Fitting a nanobody to a YCII-related domain

A surface that mixes oily side chains with charged and polar groups poses a chemical problem: a binder must bury the former while leaving the latter partners or access to water. The site studied here, on a YCII-related domain-containing protein from Hypocreales, was such a surface, spread over helix, strand and loops. None of these binders was made or tested, and every structure and binding effect was computed.

Target sequence: MDSEWLVIIQDRKDAGEKRTTSLNGHLAGMAKDPKDLWVLGGYCVAEHGKGNDTKLTGSALIARAPSKDIVEARIKNDSFYKDGVWDPETLMILPYVSTIRQPL

Starting nanobody: QVQLQESGGGLVQAGGSLRLSCTTSGLDFLRYALSWFRQAPGEEREFVGAIVLIEGVTDYADSVKGRFTISRDNAKNTFYLQMNSLKTEDTAVYYCAAARNLLYYREEEYQYWGQGTQVTVSS

Here is the predicted structure of the unmutated complex.
Amino acid sequence: MDSEWLVIIQDRKDAGEKRTTSLNGHLAGMAKDPKDLWVLGGYCVAEHGKGNDTKLTGSALIARAPSKDIVEARIKNDSFYKDGVWDPETLMILPYVSTIRQPL
Amino acid sequence: QVQLQESGGGLVQAGGSLRLSCTTSGLDFLRYALSWFRQAPGEEREFVGAIVLIEGVTDYADSVKGRFTISRDNAKNTFYLQMNSLKTEDTAVYYCAAARNLLYYREEEYQYWGQGTQVTVSS
Repeated sequence: MDSEWLVIIQDRKDAGEKRTTSLNGHLAGMAKDPKDLWVLGGYCVAEHGKGNDTKLTGSALIARAPSKDIVEARIKNDSFYKDGVWDPETLMILPYVSTIRQPL
Repeated sequence: QVQLQESGGGLVQAGGSLRLSCTTSGLDFLRYALSWFRQAPGEEREFVGAIVLIEGVTDYADSVKGRFTISRDNAKNTFYLQMNSLKTEDTAVYYCAAARNLLYYREEEYQYWGQGTQVTVSS
């Protein structure tokens, strides 16, 4: 039986251009994941309303998986984790229960 | 509301080049990737390439890598598909489309489509 897991992770402050160069690997990895794995995805920003000057600061995701260990292994295998975009010391994986989700 | 309109299609000899344009309005660069698709007669629509707007990162189908390039002109809200070394197999109606950034690998998630522009590559 699959449970939901809230994943929050910040980018490293020195990630710089690494996020850009690693993005294709990150997205290609997500495309190969089981279709039901990622039920929410997005990135965090330093500040709203900045238009083209928006600074990306991290990621927030909700995964469906039987255990926390499966989610953690997938996060650690992600290009953003392996290439030094994500800061390992900020990773949070919380057991979660969705009660409201609306489409974008 | 997002609106997309292609232009620049036409007839071109094999080995030639052509540049398509996609003029956009209402496209939130924080949330969207812009993609090009094509559909040949009697075939399913296929992915050609995408640009993730917030990051400026491009990706291409293997069949067009090295020959096609996506670029943008933010001042004109226009995206381009530069097609070089064209082959008769590239003959198709070309569409620009938009999907959420993380969802552009999922064909079913494309919510906004242009009307299409015909490209014909003669031998």

Numbering runs sequentially along each chain. Each step tried one or more swaps on the incumbent, the best design so far.

The first step was F29Y in CDR1, and the predicted complex seemed about as tightly bound as before. Phenylalanine had rested against target loop residues G51 and N52, while tyrosine kept only N52. The ring apparently served with or without a hydroxyl, and the starting design remained the incumbent.

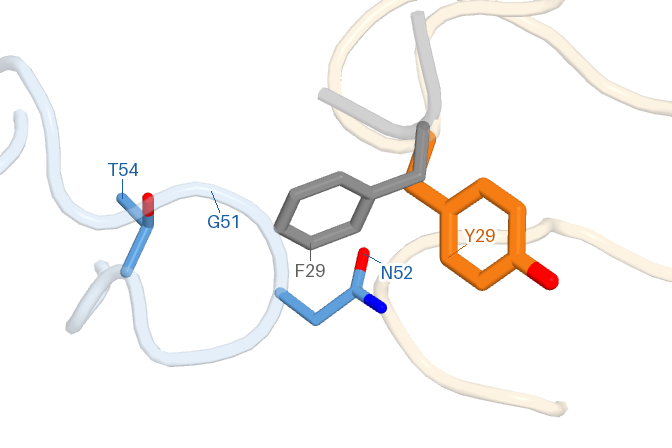
F29Y near target G51, N52 and T54, with the old side chain gray, the new one orange and target residues blue. Dashes in these pictures mark polar contacts in a single prediction; a bond that most other predictions lack is treated as absent in the text.

For E55F in CDR2, the predicted binding verdict was unfavorable. Glutamate had formed a salt bridge with target R19 and a hydrogen bond to T20, while lying against R19, L23 and L56. Phenylalanine kept those three neighbors but neither polar bond, and its rigid ring may have fitted poorly among them.

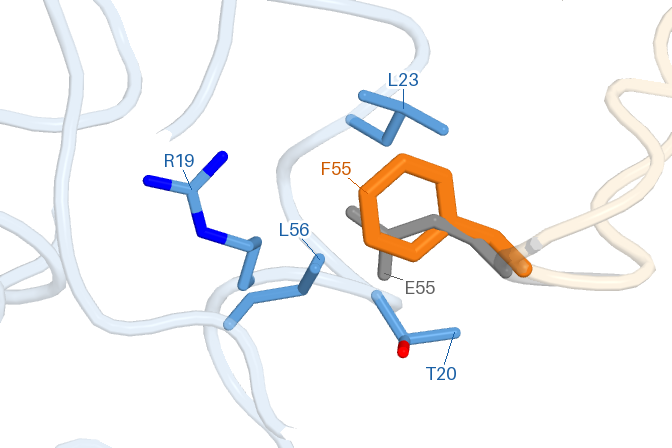
E55F among target R19, T20, L23 and L56.

Swapped into CDR1, R31L impaired modelled binding. Arginine had only grazed target Y43, and leucine made no lasting contact. Binder E55 also stopped packing against target R19, so the effect may have been indirect.

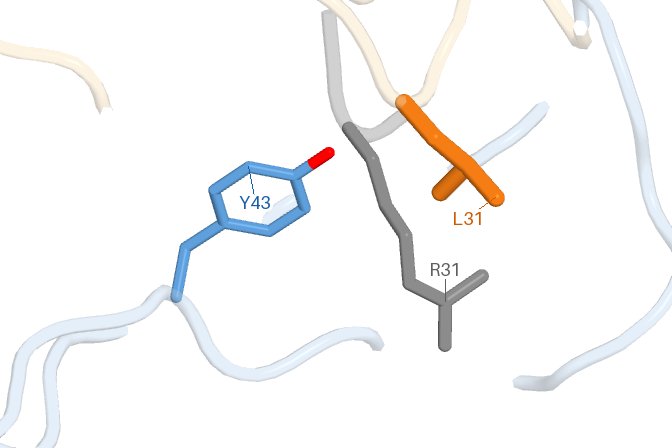
R31L beside target Y43.

The CDR3 variant Y104F+Y105T had higher predicted affinity and became the incumbent. Binder position 104 stayed against target L27, while threonine only brushed A28 and A31, where tyrosine had leaned on all three. Meanwhile binder L103 gained contact with L27, and binder R106 bonded to the backbone of target M30, although binder R100 left target L104. The loop may have settled better with less bulk, but neither swap could be credited alone.

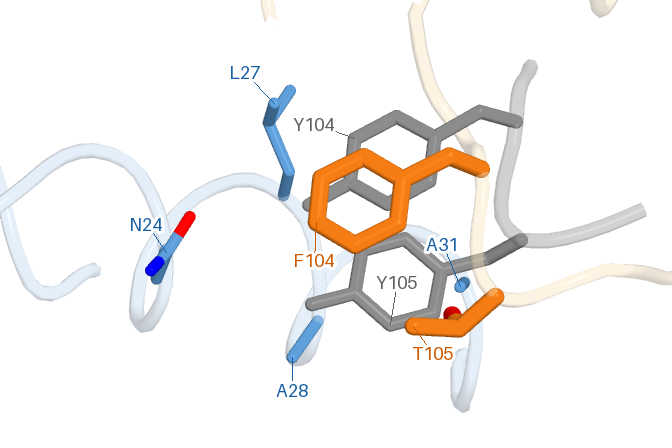
Y104F+Y105T near target N24, L27, A28 and A31.

E55F+T105Y was expected to lower affinity. Phenylalanine again traded away the salt bridge to target R19. The restored tyrosine touched target A31 and bonded to the backbone of L27, but binder R106 lost its bonds to the backbone of target M30 and D33. A large residue at 105 may have hindered its neighbor, although E55F could also account for the decline.

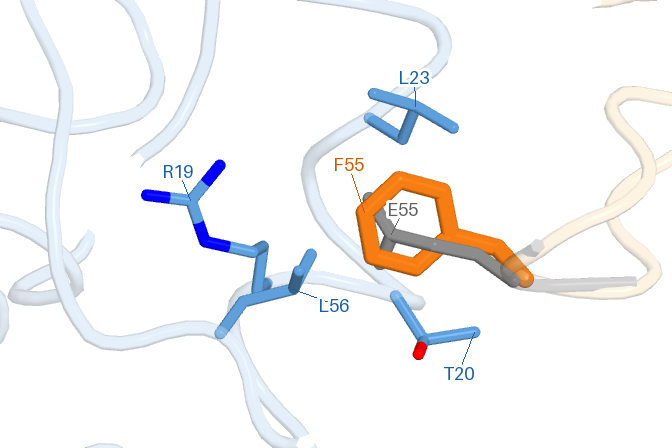
E55F with target R19, T20, L23 and L56.

With F29Q+V57S installed, in CDR1 and CDR2, the nanobody was predicted to be an inferior binder. Glutamine replaced ring packing with a hydrogen bond to target N52. Serine still touched target L23 but bonded to the backbone of T20, against which valine had packed. Several CDR3 contacts also vanished. Exposed hydrogen bonds compete with water, and these perhaps did not repay the lost nonpolar surface.

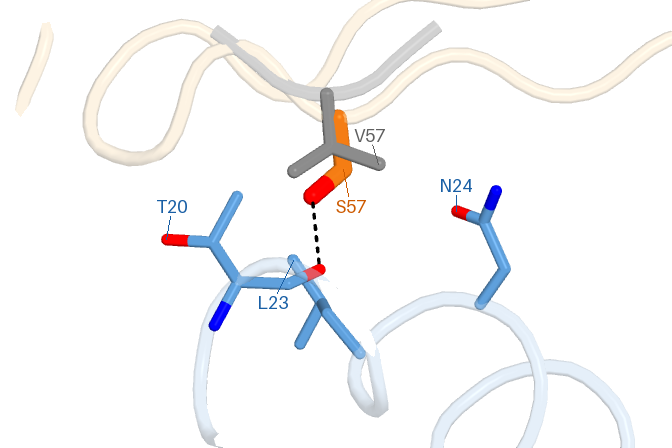
V57S near target T20, L23 and N24.

With L30S+E55F, the modelled complex seemed far more loosely bound. In the incumbent, CDR1 residue L30 lay against target T54 and bonded through its backbone to Y43, while E55 paired with target R19. The variant could not be placed reliably, so its contacts offered no explanation.

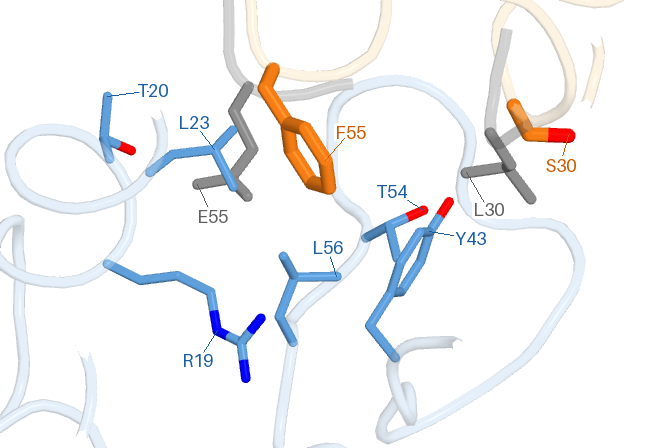
L30S+E55F with target R19, T20, L23, Y43, T54 and L56.

The computed verdict on R106L in CDR3 was weaker binding. Arginine had hydrogen-bonded to the backbone of target M30, A31 and D33, where a helix gives way to a loop. Leucine made no sustained contact. Helix ends often expose carbonyl oxygens, which suit a long, positive hydrogen-bond donor, and that probably explains the loss.

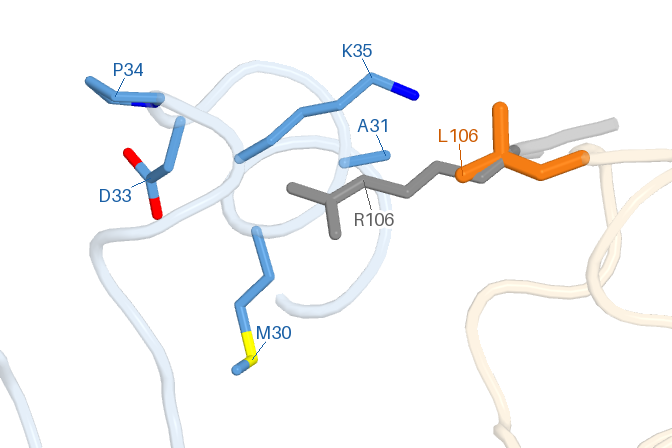
R106L near target M30, A31, D33, P34 and K35.

Introduced into the incumbent, F29N reduced predicted binding. Like glutamine earlier, asparagine bonded to target N52 but gave up packing on G51 and N52. Binder L103 and R106 also each lost a contact. Since tyrosine had been tolerated, this loop seemed to prefer a broad aromatic face to a small amide.

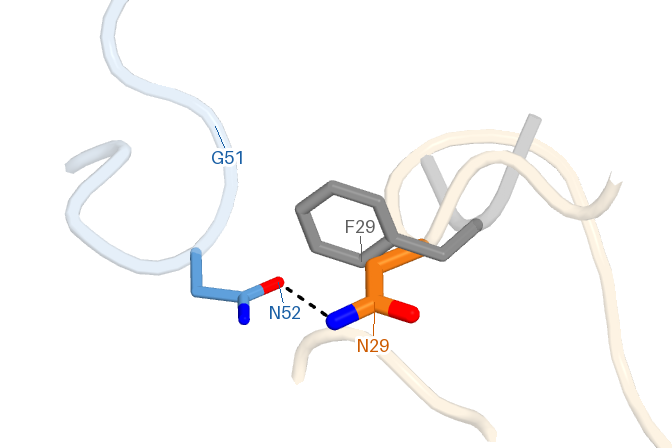
F29N beside target G51 and N52.

Variant L30Y+L103S fell far below the incumbent in predicted affinity. It enlarged the CDR1 leucine near target Y43 and T54 and removed the CDR3 leucine covering target L27 and A31. Crowding at one and lost packing at the other were both plausible, but no trustworthy binding arrangement emerged.

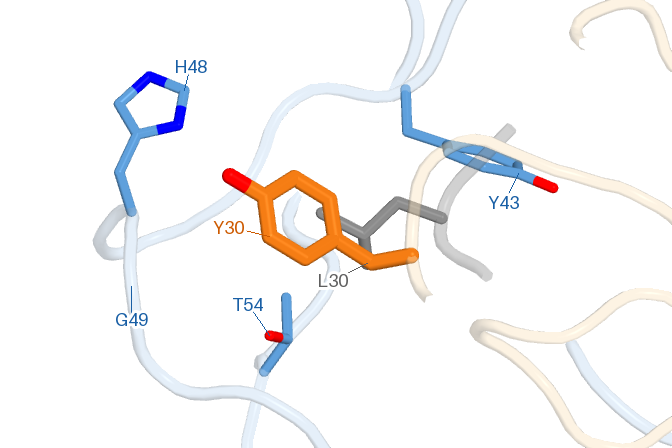
L30Y near target Y43, H48, G49 and T54.

E55L was expected to raise affinity, and it was carried forward into a new incumbent. Leucine gave up the salt bridge but still nestled against target R19, L23 and L56, and binder I54 gained contact with L56. Two leucines and the hydrocarbon stem of an arginine make a largely oily setting. Burying glutamate there may have cost more in lost hydration than its salt bridge returned.

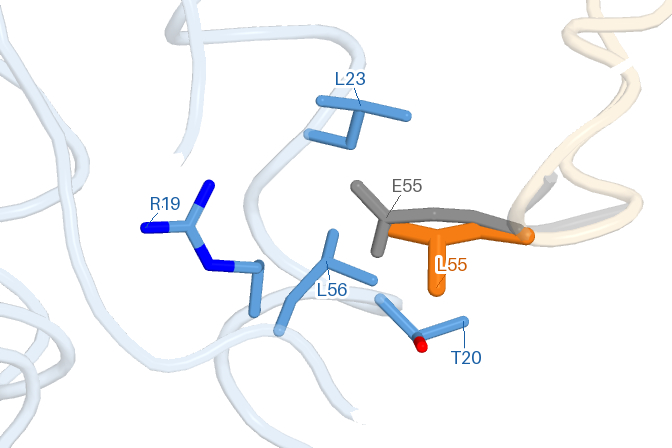
E55L among target R19, T20, L23 and L56.

With L55F installed, the design was predicted to be a much poorer binder. The ring touched the same target residues, R19, L23 and L56. Elsewhere, binder L103 lost target L27 and A31, and framework residue N74 lost its hydrogen bond to target N52. The larger ring may have shifted the whole nanobody, suggesting that shape mattered here as well as hydrophobicity.

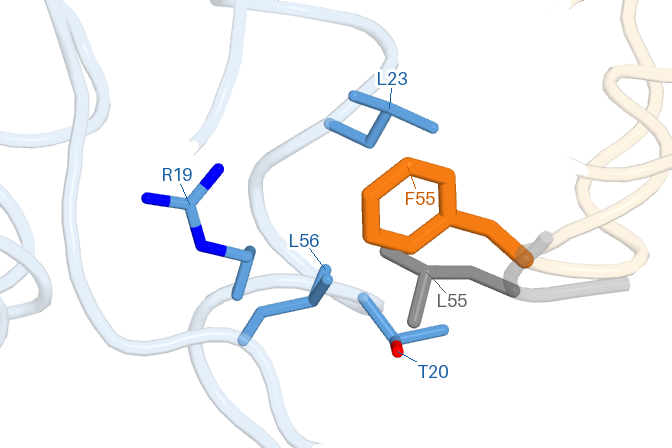
L55F among target R19, T20, L23 and L56.

With I54Y+E108Y, the predicted complex seemed much less tightly bound. CDR2 residue I54 had fitted against target Y43, T54 and L56, and CDR3 residue E108 had formed a salt bridge with target K35. The variant's placement was too uncertain to show whether added bulk or lost charge mattered more.

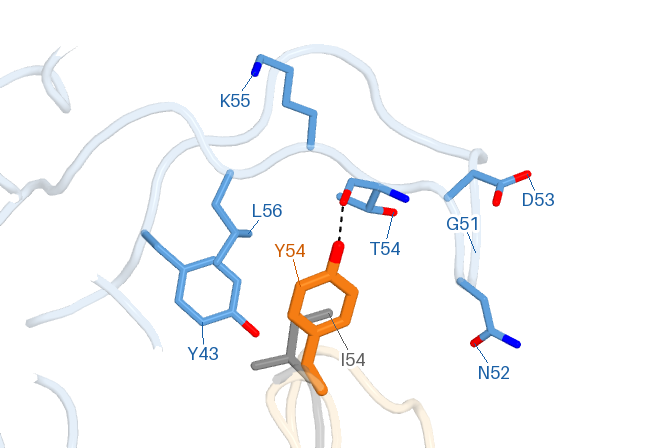
I54Y near target Y43, N52, T54 and L56.

For L30M, the predicted verdict was far worse binding, with no dependable docking arrangement. Leucine's one steady contact in this incumbent was a backbone hydrogen bond to target Y43, which methionine could also make in principle. The contacts therefore did not explain the result, though leucine's branched shape may have helped support CDR1.

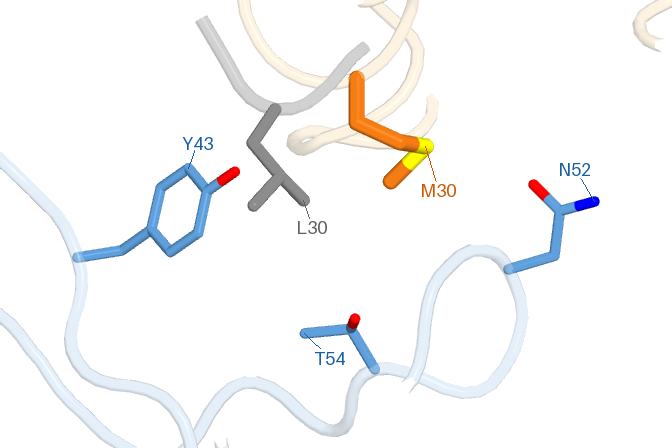
L30M laid onto the incumbent's pose, near target Y43, N52 and T54.

Swapped into CDR2, I54K severely impaired modelled binding. Lysine kept contact with target T54 and L56 and bonded to the backbone of N52 and T54, but lost Y43. Binder N74 and L103 lost their contacts too. A long, charged side chain seemed a poor substitute for compact hydrocarbon in this spot, despite the new bonds.

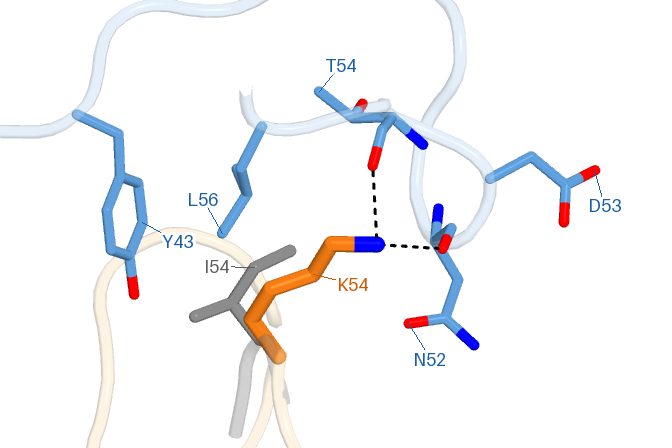
I54K near target Y43, N52, T54 and L56.

The CDR2 variant V52W+V57W showed a large drop in computed affinity. Both valines had sat against target L23, with binder V57 also touching target T20. Two tryptophans may have been too large to lie against this helix, although the models gave no convincing placement to confirm it.

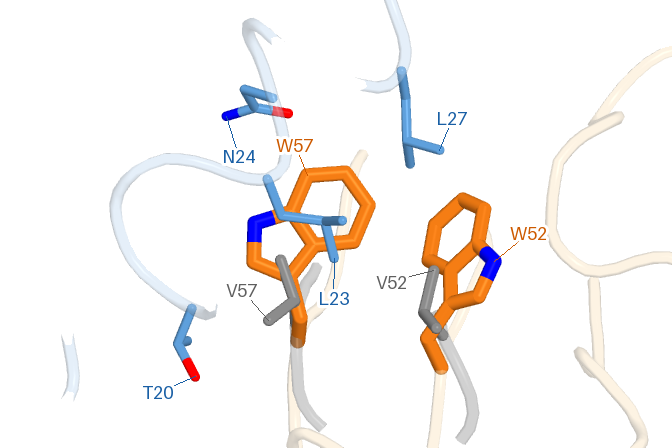
V52W+V57W near target T20, L23, N24 and L27.

D59N in CDR2 was expected to lower affinity. Both aspartate and asparagine only skimmed target N24, so the local contacts did not account for the decline. Further away, binder N74 lost its bond to target N52, and binder L103 lost contact with target L27.

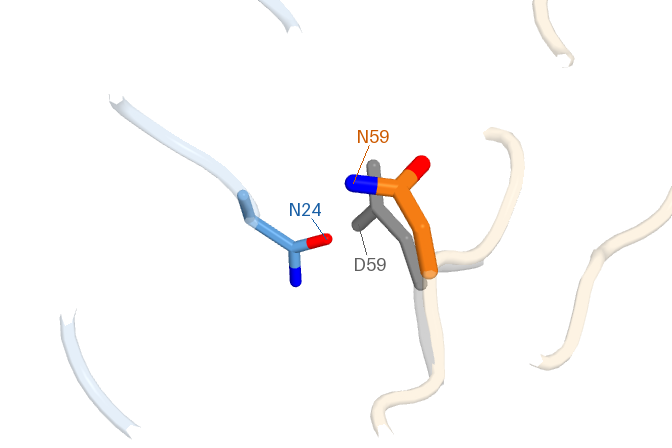
D59N beside target N24.

The best design overall carried E55L+Y104F+Y105T. It was predicted to bind far better than the starting nanobody, with moderate confidence in its modelled interface.

Final nanobody: QVQLQESGGGLVQAGGSLRLSCTTSGLDFLRYALSWFRQAPGEEREFVGAIVLILGVTDYADSVKGRFTISRDNAKNTFYLQMNSLKTEDTAVYYCAAARNLLFTREEEYQYWGQGTQVTVSS

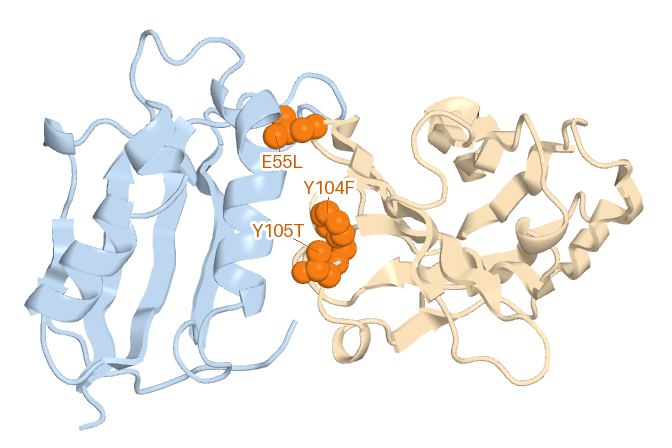
The final complex, with the target pale blue, the binder pale orange and side chains that differ from the start as orange spheres.

The predictions favored a nonpolar center built from side chains of suitable size. Binder V52, I54, L55 and V57 covered the patch around target L23, Y43 and L56, with leucine preferred at 55 over glutamate or phenylalanine. Binder L102, L103 and F104 covered target L27, and the preferred loop combined F104 with a small threonine at 105. In CDR1, the models favored an aromatic ring at 29 against the target's N52 loop, along with the original L30 and R31.

Around that center, the predictions favored arginine at binder position 106 to meet the backbone of target M30, A31 and D33, and the original aspartate at 59. The best design also kept binder E108 paired with target K35, the backbone of binder T58 bonded to target N24, and binder N74 bonded to target N52, though none of these was examined alone. The models argued against bulky rings in the CDR2 patch, lysine at 54, and giving up close nonpolar packing merely to gain a hydrogen bond.